# Nanobody variants against a Bacteroidota dehydrogenase

Target, a dehydrogenase from Bacteroidota (possibly one domain of it): MKQQLTVTIVCIGTLLSFTKKNKTMEIEKIKNTITHNYVHGAFNETNIEAFKHTFHPEFSIINIQENGSFFLFTRDMWIDVLQKRKKDKSFDYSSIALTPKYKHVDITANKASVTLDLLLNDKVVYTDFLLLIKVEDDWKIVSKIYHEH

Starting nanobody, numbered sequentially along the chain: QVQLVESGGGLVQAGGSLRLSCAASGFTSSTPLMAWFRRAPGKEREFVAAISSINGSTYYTDSVKGRFTISRDHAKNTVSLQMNSLRPEDTAVYYCARLRHPAFYDYEGFLTYWGQGTRVTVSA

A model of the two together, with the target as the first chain:
């Protein structure tokens, strides 16, 4: 009785420790892909392959127009922007360079939501709300809304 | 109420110059990012130039680089477009607009608040 209770407690503790470690690892994967492939790849420099890796093909930024309709800025539209920027040798990246500060990362199974502030010259200029799904071993950004400060 | 009012359009000979101005009023916060777009007869509106209120960076469409200069007068809350070496293909109605995000300056979906426009005609 005492030995079986001890084994049960140890198994439960080991499972809880493994679950916490796995969630922490997934949080770091999400932060790394957002920081490197989104913030760095799409703003601080132009890395189209990193952008394509992290942004789901059906991704869009959802913008509300003054008349209340949506403007969906798609992944393909953003790739077009990045291709044009890469050709422009005179483009000034300091005008759009951003530093992320993560506020929340919530994970449920293969879904996640992320809230982060984006800073230019130590001032918050945007707050992003990102939705992600895990496809195989990679987290993909599927939607963005944001606030301009 | 936010208002953008363009001025300075007119008729000019090819090779000439014009200076457009955009007066902004009714904004409750810092001077927003501002852009110039133009619409030639029978064509869609296209991006011309933008200036960031954050760091003063400027952006231009390829066809106007080296000829047009966008600038801001912070004290008067105006944005200007100096247009030099004008060509007949620069003929258009020029619009001032607020730009939400500098990374996406050539997409109309990132613009808010438009002026009524000022007409520029460049004769051969």
């Amino acid at each position: 009785m005492k030995q079986q209770l001890t084994v049960t407690i140890v198994c439960i503790g080991t499972l809880l420790s493994f679950t916490k470690k796995n969630k922490t690892m997934e949080i770091e994967k999400i932060k790394n892909t957002i920081t490197h492939n989104y913030v760095h790849g799409a703003f601080n420099e132009t890395n189209i392959e990193a952008f394509k890796h992290t942004f789901h093909p059906e991704f869009s930024i959802i913008n509300i127009q003054e008349n209340g309709s949506f403007f969906l800025f798609t992944r393909d539209m953003w790739i077009d922007v990045l291709q044009k920027r890469k050709k422009d040798k005179s483009f000034d990246y300091s005008s759009i360079a951003l530093t992320p500060k993560y506020k929340h990362v919530d994970i449920t199974a293969n879904k996640a939501s992320v809230t982060l502030d984006l800073l230019l010259n130590d001032k918050v200029v945007y707050t992003d709300f990102l939705l992600l799904i895990k496809v195989e071993d990679d987290w993909k950004i599927v939607s963005k809304i944001y606030h301009e400060h | 109420q936010v208002q953008l009012v363009e001025s300075g359009g007119g008729l000019v000979q090819a090779g000439g110059s014009l200076r457009l101005s955009c007066a902004a009023s009714g904004f409750t916060s810092s001077t927003p990012l501002m852009a110039w777009f133009r619409r030639a007869p029978g064509k869609e509106r296209e991006f011309v130039a933008a200036i960031s209120s954050i760091n003063g960076s400027t952006y231009y469409t390829d066809s106007v680089k080296g000829r047009f200069t966008i600038s801001r007068d912070h004290a008067k809350n105006t944005v200007s477009l100096q247009m030099n070496s004008l060509r007949p293909e620069d003929t258009a109605v020029y619009y001032c607009a607020r730009l939400r995000h500098p990374a996406f300056y050539d997409y109309e979906g990132f613009l808010t608040y438009w002026g009524q426009g000022t007409r520029v005609t460049v004769s051969a």

All structures here, and every gain, loss or lack of change in binding, were computed rather than measured.

1. G109H was predicted to bind more weakly than the starting nanobody, which remained the parent sequence. Gly109, in CDR3, had hydrogen-bonded through its backbone to the target's Gln65, while the histidine variant could not be placed reliably on the target. Glycine takes up little room and allows unusual backbone angles, and the loop may have needed either property.

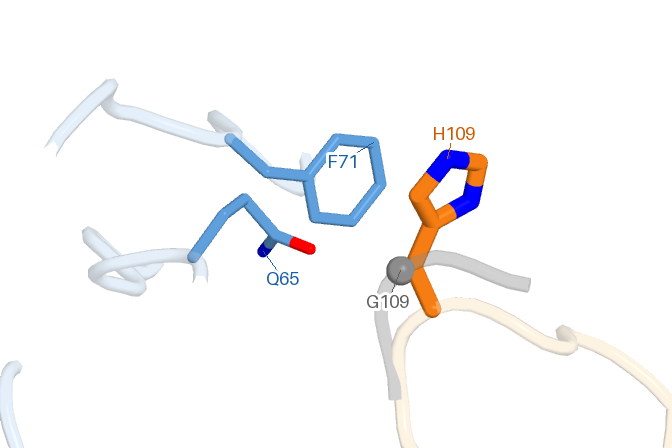
G109H near target Gln65 and Phe71, with the old side chain in gray, the new one in orange and target residues in blue. Dashes in these pictures mark polar contacts in a single prediction; only those that persist from model to model count as bonds in the text.

2. With A103P, the nanobody was predicted to bind more weakly. Ala103 of CDR3 had rested against the target's Phe43 and Ile96 and made a backbone hydrogen bond to its Arg85. The variant's binding position was uncertain. Proline restricts the backbone and lacks an amide hydrogen, so it plausibly disturbed the loop shape behind those contacts.

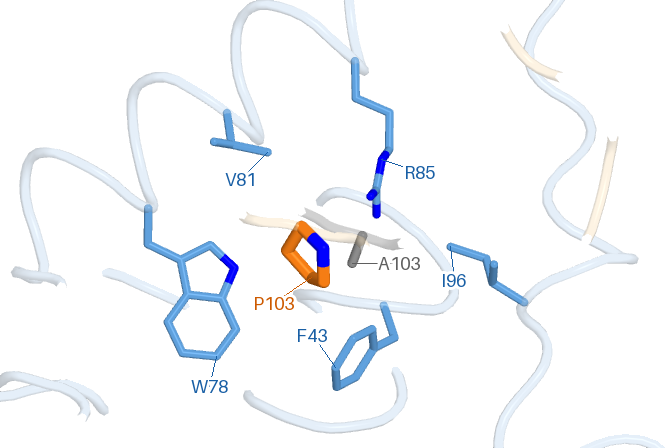
A103P among target Phe43, Trp78, Val81, Arg85 and Ile96.

3. D106E gave a variant predicted to bind more weakly. In the parent sequence, Asp106 of CDR3 formed a salt bridge with Lys84 on a target helix. Glutamate preserved the charge, yet no dependable model of the complex emerged. Its extra methylene group may have suited the loop poorly, a reminder that conservative edits still change geometry.

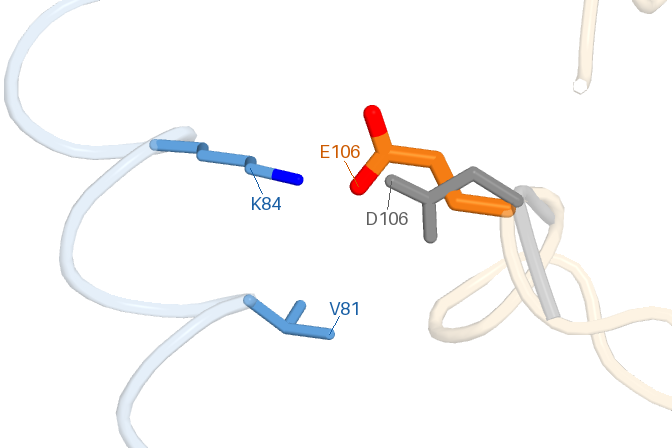
D106E beside target Val81 and Lys84.

4. Y113R was predicted to bind about as tightly as the parent sequence. Tyr113 in CDR3 had only grazed the target's Glu66, whereas arginine formed a salt bridge with it. Charged groups give up favorable interactions with water when they pair, which may have cancelled the benefit. The edit was not kept.

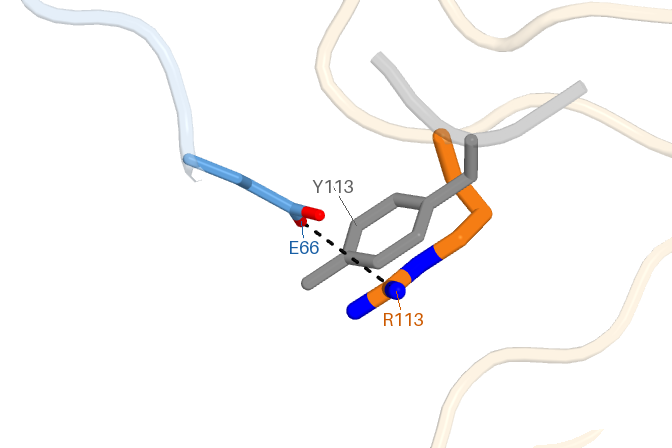
Y113R beside target Glu66.

5. The Y107K variant was predicted to bind more weakly. Tyr107 of CDR3 had lain against the target's Phe73, Met77 and Val81 while hydrogen-bonding to its Asp80. Lysine could in principle pair with that aspartate, but no trustworthy bound arrangement was found. This largely hydrophobic patch probably preferred a broad ring to a flexible, charged chain.

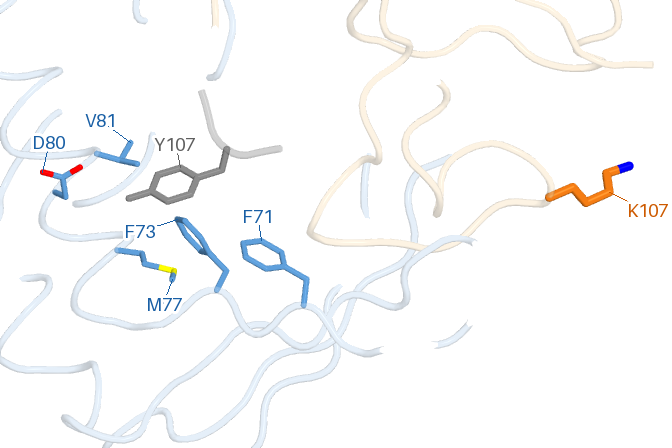
Y107K laid onto the parent's pose, with target Phe71, Phe73, Met77, Asp80 and Val81.

6. R100T left predicted binding about the same. Arg100 in CDR3 had hydrogen-bonded to the backbone of target Ile64. Threonine instead made a backbone hydrogen bond to target Tyr126, hydrogen-bonded to target Tyr146 and leaned on target Glu148. The exchange appeared roughly even, and the parent sequence kept its arginine.

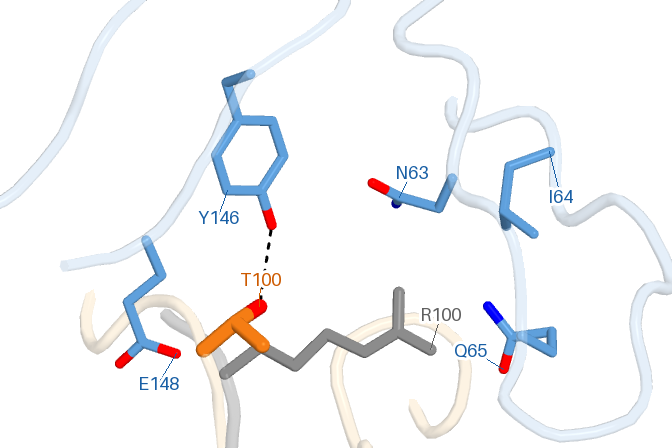
R100T with target Asn63, Ile64, Gln65, Tyr146 and Glu148.

7. G109Y was predicted to bind more weakly. The backbone hydrogen bond from CDR3 to the target's Gln65 could no longer be confirmed, because the variant's placement was unreliable. An aromatic ring might seem a good partner for the nearby target Phe71, but, as with histidine, the position apparently did not accommodate one.

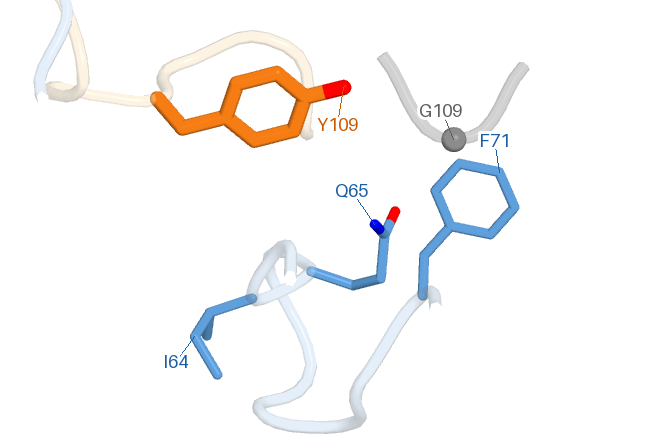
G109Y superimposed on the parent's pose, near target Ile64, Gln65 and Phe71.

8. The nanobody carrying G109L was predicted to bind more weakly. Where glycine had brought the CDR3 backbone up to target Gln65, leucine gave no convincing complex. Polar, aromatic and aliphatic replacements had now all lost ground, suggesting a need for small size or backbone freedom. All were fairly bulky, so those explanations could not be separated.

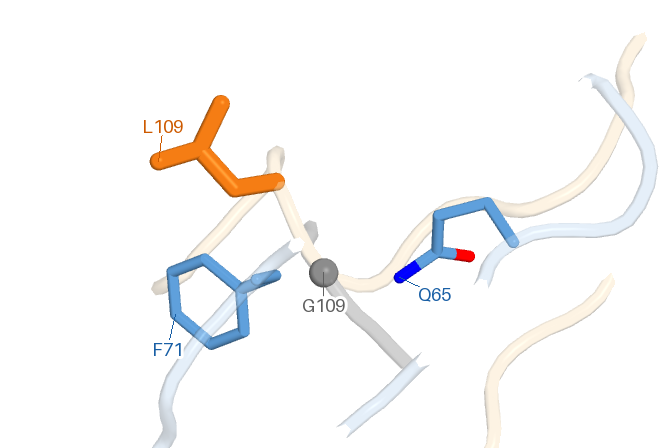
G109L near target Gln65 and Phe71.

9. T112D was predicted to bind more tightly, and this variant became the parent sequence. Thr112 in CDR3 had made only glancing contact with the target's Glu66, and aspartate put a negative charge close to that same acidic residue. Like charges ordinarily repel, so the contacts did not explain the improvement.

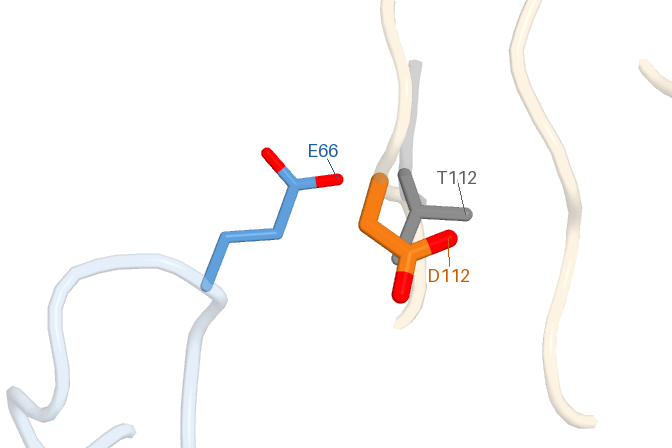
T112D beside target Glu66.

10. Adding I54Y made little difference to predicted binding. Ile54 of CDR2 had sat against target Leu120, whereas tyrosine met the target's Val125 and hydrogen-bonded to its Glu148 and the backbone of its His149. Elsewhere, binder Tyr59 gained contact with target Ser95 as binder Asn55 lost it, and binder Asp62 came near the similarly charged target Asp88. Gains and losses may have balanced, and the parent sequence stayed as it was.

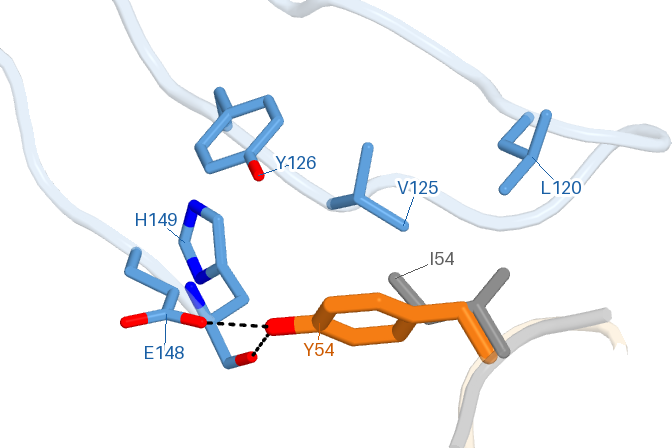
I54Y with target Leu120, Val125, Tyr126, Glu148 and His149.

11. Y107N was predicted to bind far more weakly. In the current parent sequence, Tyr107 of CDR3 covered the target's Phe71, Phe73, Met77 and Val81 and hydrogen-bonded to the backbone of that methionine. The asparagine variant had no well-defined binding position. Both asparagine and lysine can donate hydrogen bonds, so their results pointed to the ring's broad nonpolar surface as the likely requirement.

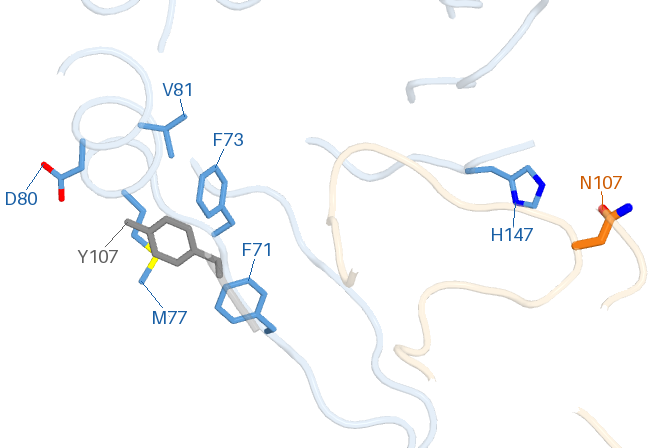
Y107N laid onto the parent's pose, with target Phe71, Phe73, Met77, Asp80, Val81 and His147.

12. With S57E, the nanobody was predicted to bind much more weakly. Ser57 in CDR2 had merely brushed the target's Ser95, so losing that contact seemed insufficient to explain the drop. The variant could not be positioned with certainty. One possibility was that a longer, negative side chain crowded this region or was repelled by the nearby target Asp92.

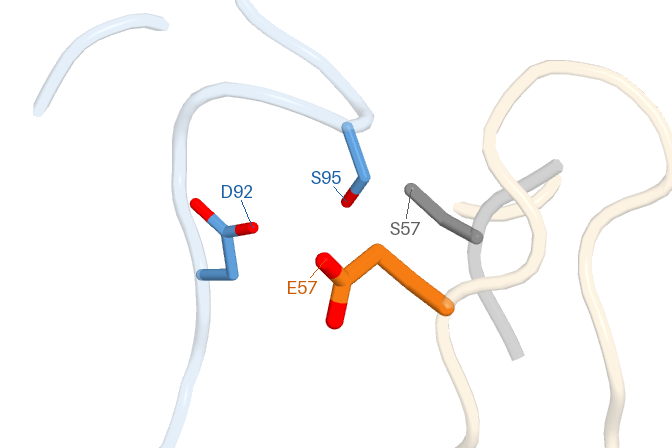
S57E near target Asp92 and Ser95.

13. D112N produced a variant predicted to bind more weakly. Replacing the CDR3 aspartate with its neutral counterpart should have relieved any repulsion from target Glu66, yet the modelled complex became unreliable. Aspartate had now outperformed both threonine and asparagine, hinting that its charge helped in some way the interface contacts did not reveal.

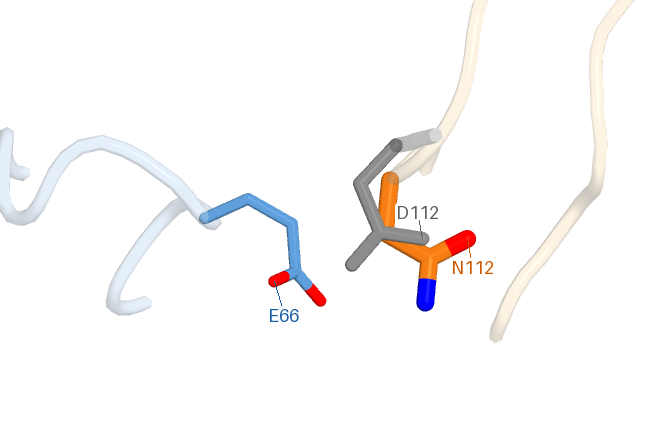
D112N beside target Glu66.

14. The Y59S variant was predicted to bind far more weakly. Tyr59 of CDR2 had pressed against the target's Phe91 and hydrogen-bonded to its Ser95, while the serine variant yielded no credible placement. Serine retains a hydroxyl but has neither the ring nor the reach of tyrosine, so it probably could not fill either role.

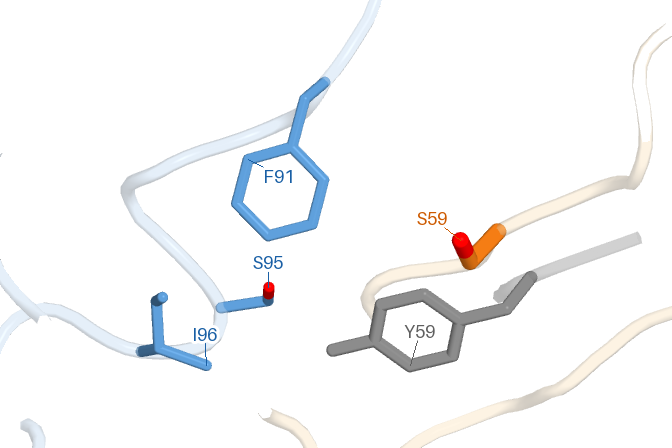
Y59S with target Phe91, Ser95 and Ile96.

15. L33N was predicted to bind far more tightly and joined T112D in the parent sequence. Neither leucine nor asparagine at this CDR1 position touched the target consistently, and the contact changes lay elsewhere. Binder Tyr59 settled against target Ser95, framework Lys65 regained a salt bridge to target Asp88 seen in the starting nanobody, and binder His101 hydrogen-bonded to target Tyr126. Meanwhile, the binder's Asn55, Pro102 and Asp106 lost their respective contacts with the target's Ser95, Ile96 and Lys84. The benefit was presumably indirect, perhaps a change in how the neighboring loops sat.

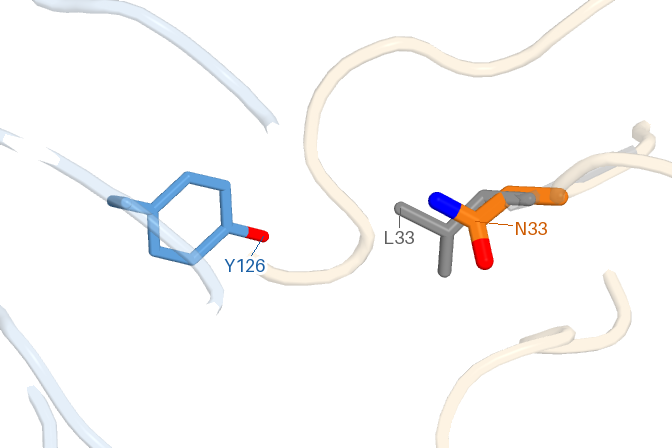
L33N shown with target Tyr126.

16. R100S was predicted to bind more weakly than the new parent sequence. Arg100 of CDR3 had been lying along target Glu148. Serine instead hydrogen-bonded to target Tyr146, and binder Asn33 picked up a hydrogen bond to target Glu148. Threonine, tolerated earlier, had leaned on that glutamate, so serine may have been too small to supply the same packing. The comparison was tentative because the parent sequences differed.

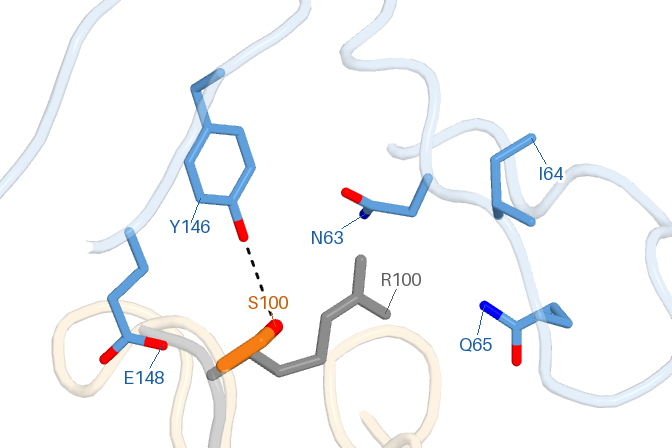
R100S with target Asn63, Ile64, Gln65, Tyr146 and Glu148.

17. After N55G, predicted binding was essentially unchanged. Asn55 in CDR2 had hydrogen-bonded to the backbone of target Ser95, while glycine only skimmed target Ser94 and Ser95. Binder Ser57 gained hydrogen bonds to the target's Asp92, Ser94 and Ser95, but packing was lost between binder Ile54 and target Val125, and between binder Ser57 and Tyr59 and target Ser95. The new polar contacts seemed only to compensate, and the edit was not carried forward.

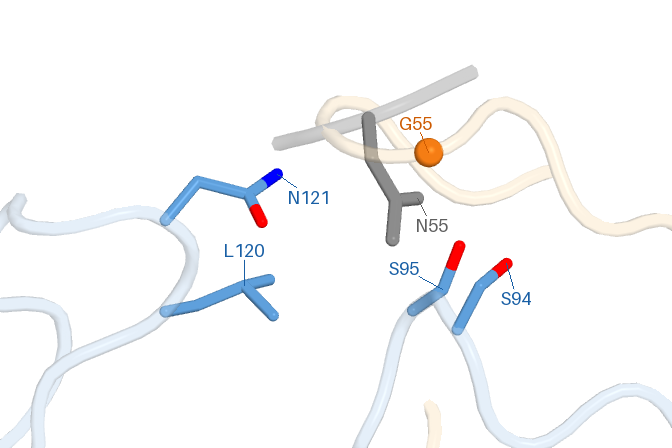
N55G near target Ser94, Ser95, Leu120 and Asn121.

18. I54Y, made on the parent sequence carrying L33N+T112D, was predicted to bind more tightly and was kept. In CDR2, tyrosine preserved isoleucine's contacts with target Leu120 and Val125, extended to target Tyr126 and hydrogen-bonded to the backbone of target His149. Binder Asn55 also met target Leu120, and binder Arg98 recovered its salt bridge with target Glu148. In variant 10 the same edit had given up the Leu120 contact, whereas here it added to the existing packing, which may explain the different outcomes.

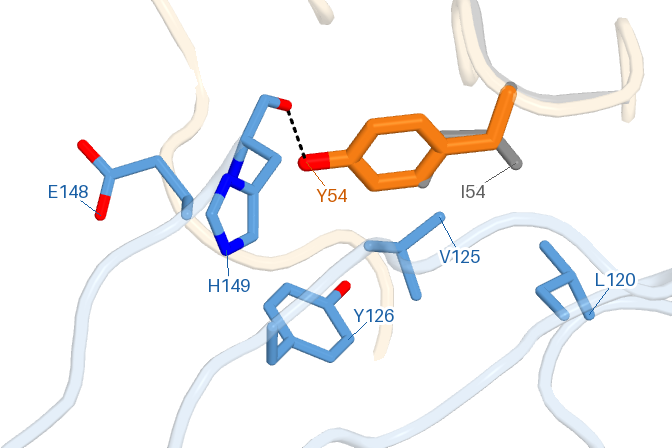
I54Y among target Leu120, Val125, Tyr126, Glu148 and His149.

The best design overall carried L33N+I54Y+T112D. It was predicted to bind far more tightly than the starting nanobody, and its interface was modelled with confidence.

Final sequence: QVQLVESGGGLVQAGGSLRLSCAASGFTSSTPNMAWFRRAPGKEREFVAAISSYNGSTYYTDSVKGRFTISRDHAKNTVSLQMNSLRPEDTAVYYCARLRHPAFYDYEGFLDYWGQGTRVTVSA

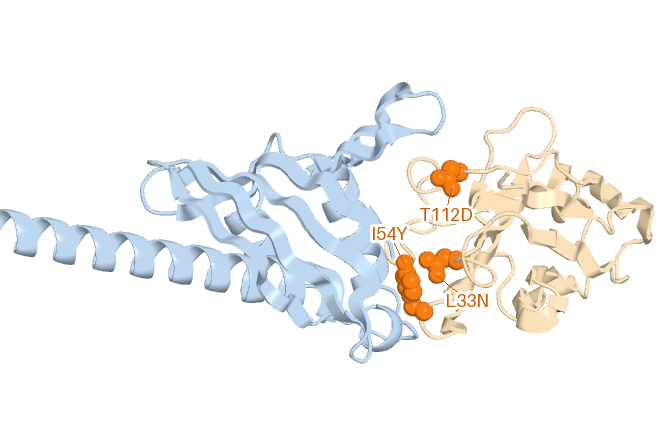
The whole final complex, with the target in pale blue, the binder in pale orange and the side chains changed by L33N+I54Y+T112D as orange spheres.

The predictions favored an aromatic CDR3 spread over the target's hydrophobic surface. Binder Tyr107 had the clearest support, covering target Phe73, Met77 and Val81 and hydrogen-bonding to target Asp80. Around it, binder His101 met target Phe43, Tyr126 and Tyr146; binder Phe104 met target Phe43, Phe73, Trp78 and Val81; and binder Phe110 met target Asn63, Phe71, Phe73 and Tyr146. Those three binder residues were never edited, so their importance was inferred from contacts alone. The small Ala103 and Gly109 of CDR3 supplied backbone hydrogen bonds to target Arg85 and Gln65, respectively.

In CDR2, the models favored tyrosine at position 59, against target Phe91 and Ser95, and, once L33N was present, at position 54, against target Leu120, Val125 and Tyr126. Basic side chains complemented the target's acids, with binder Lys65 pairing with target Asp88 and binder Arg98 and Arg100 with target Glu148. The binder's Asn33 and Asp112 were also preferred, although no direct contact accounted for either.

The binder edits to avoid, by these predictions, were bulky residues at 109, proline at 103, glutamate at 57 or 106, serine at 100, asparagine in place of Asp112 and polar, nonaromatic replacements for Tyr59 or Tyr107. An added salt bridge or hydrogen bond did not reliably tighten predicted binding, so the results favored preserving the aromatic packing and judging each edit in the sequence that would carry it.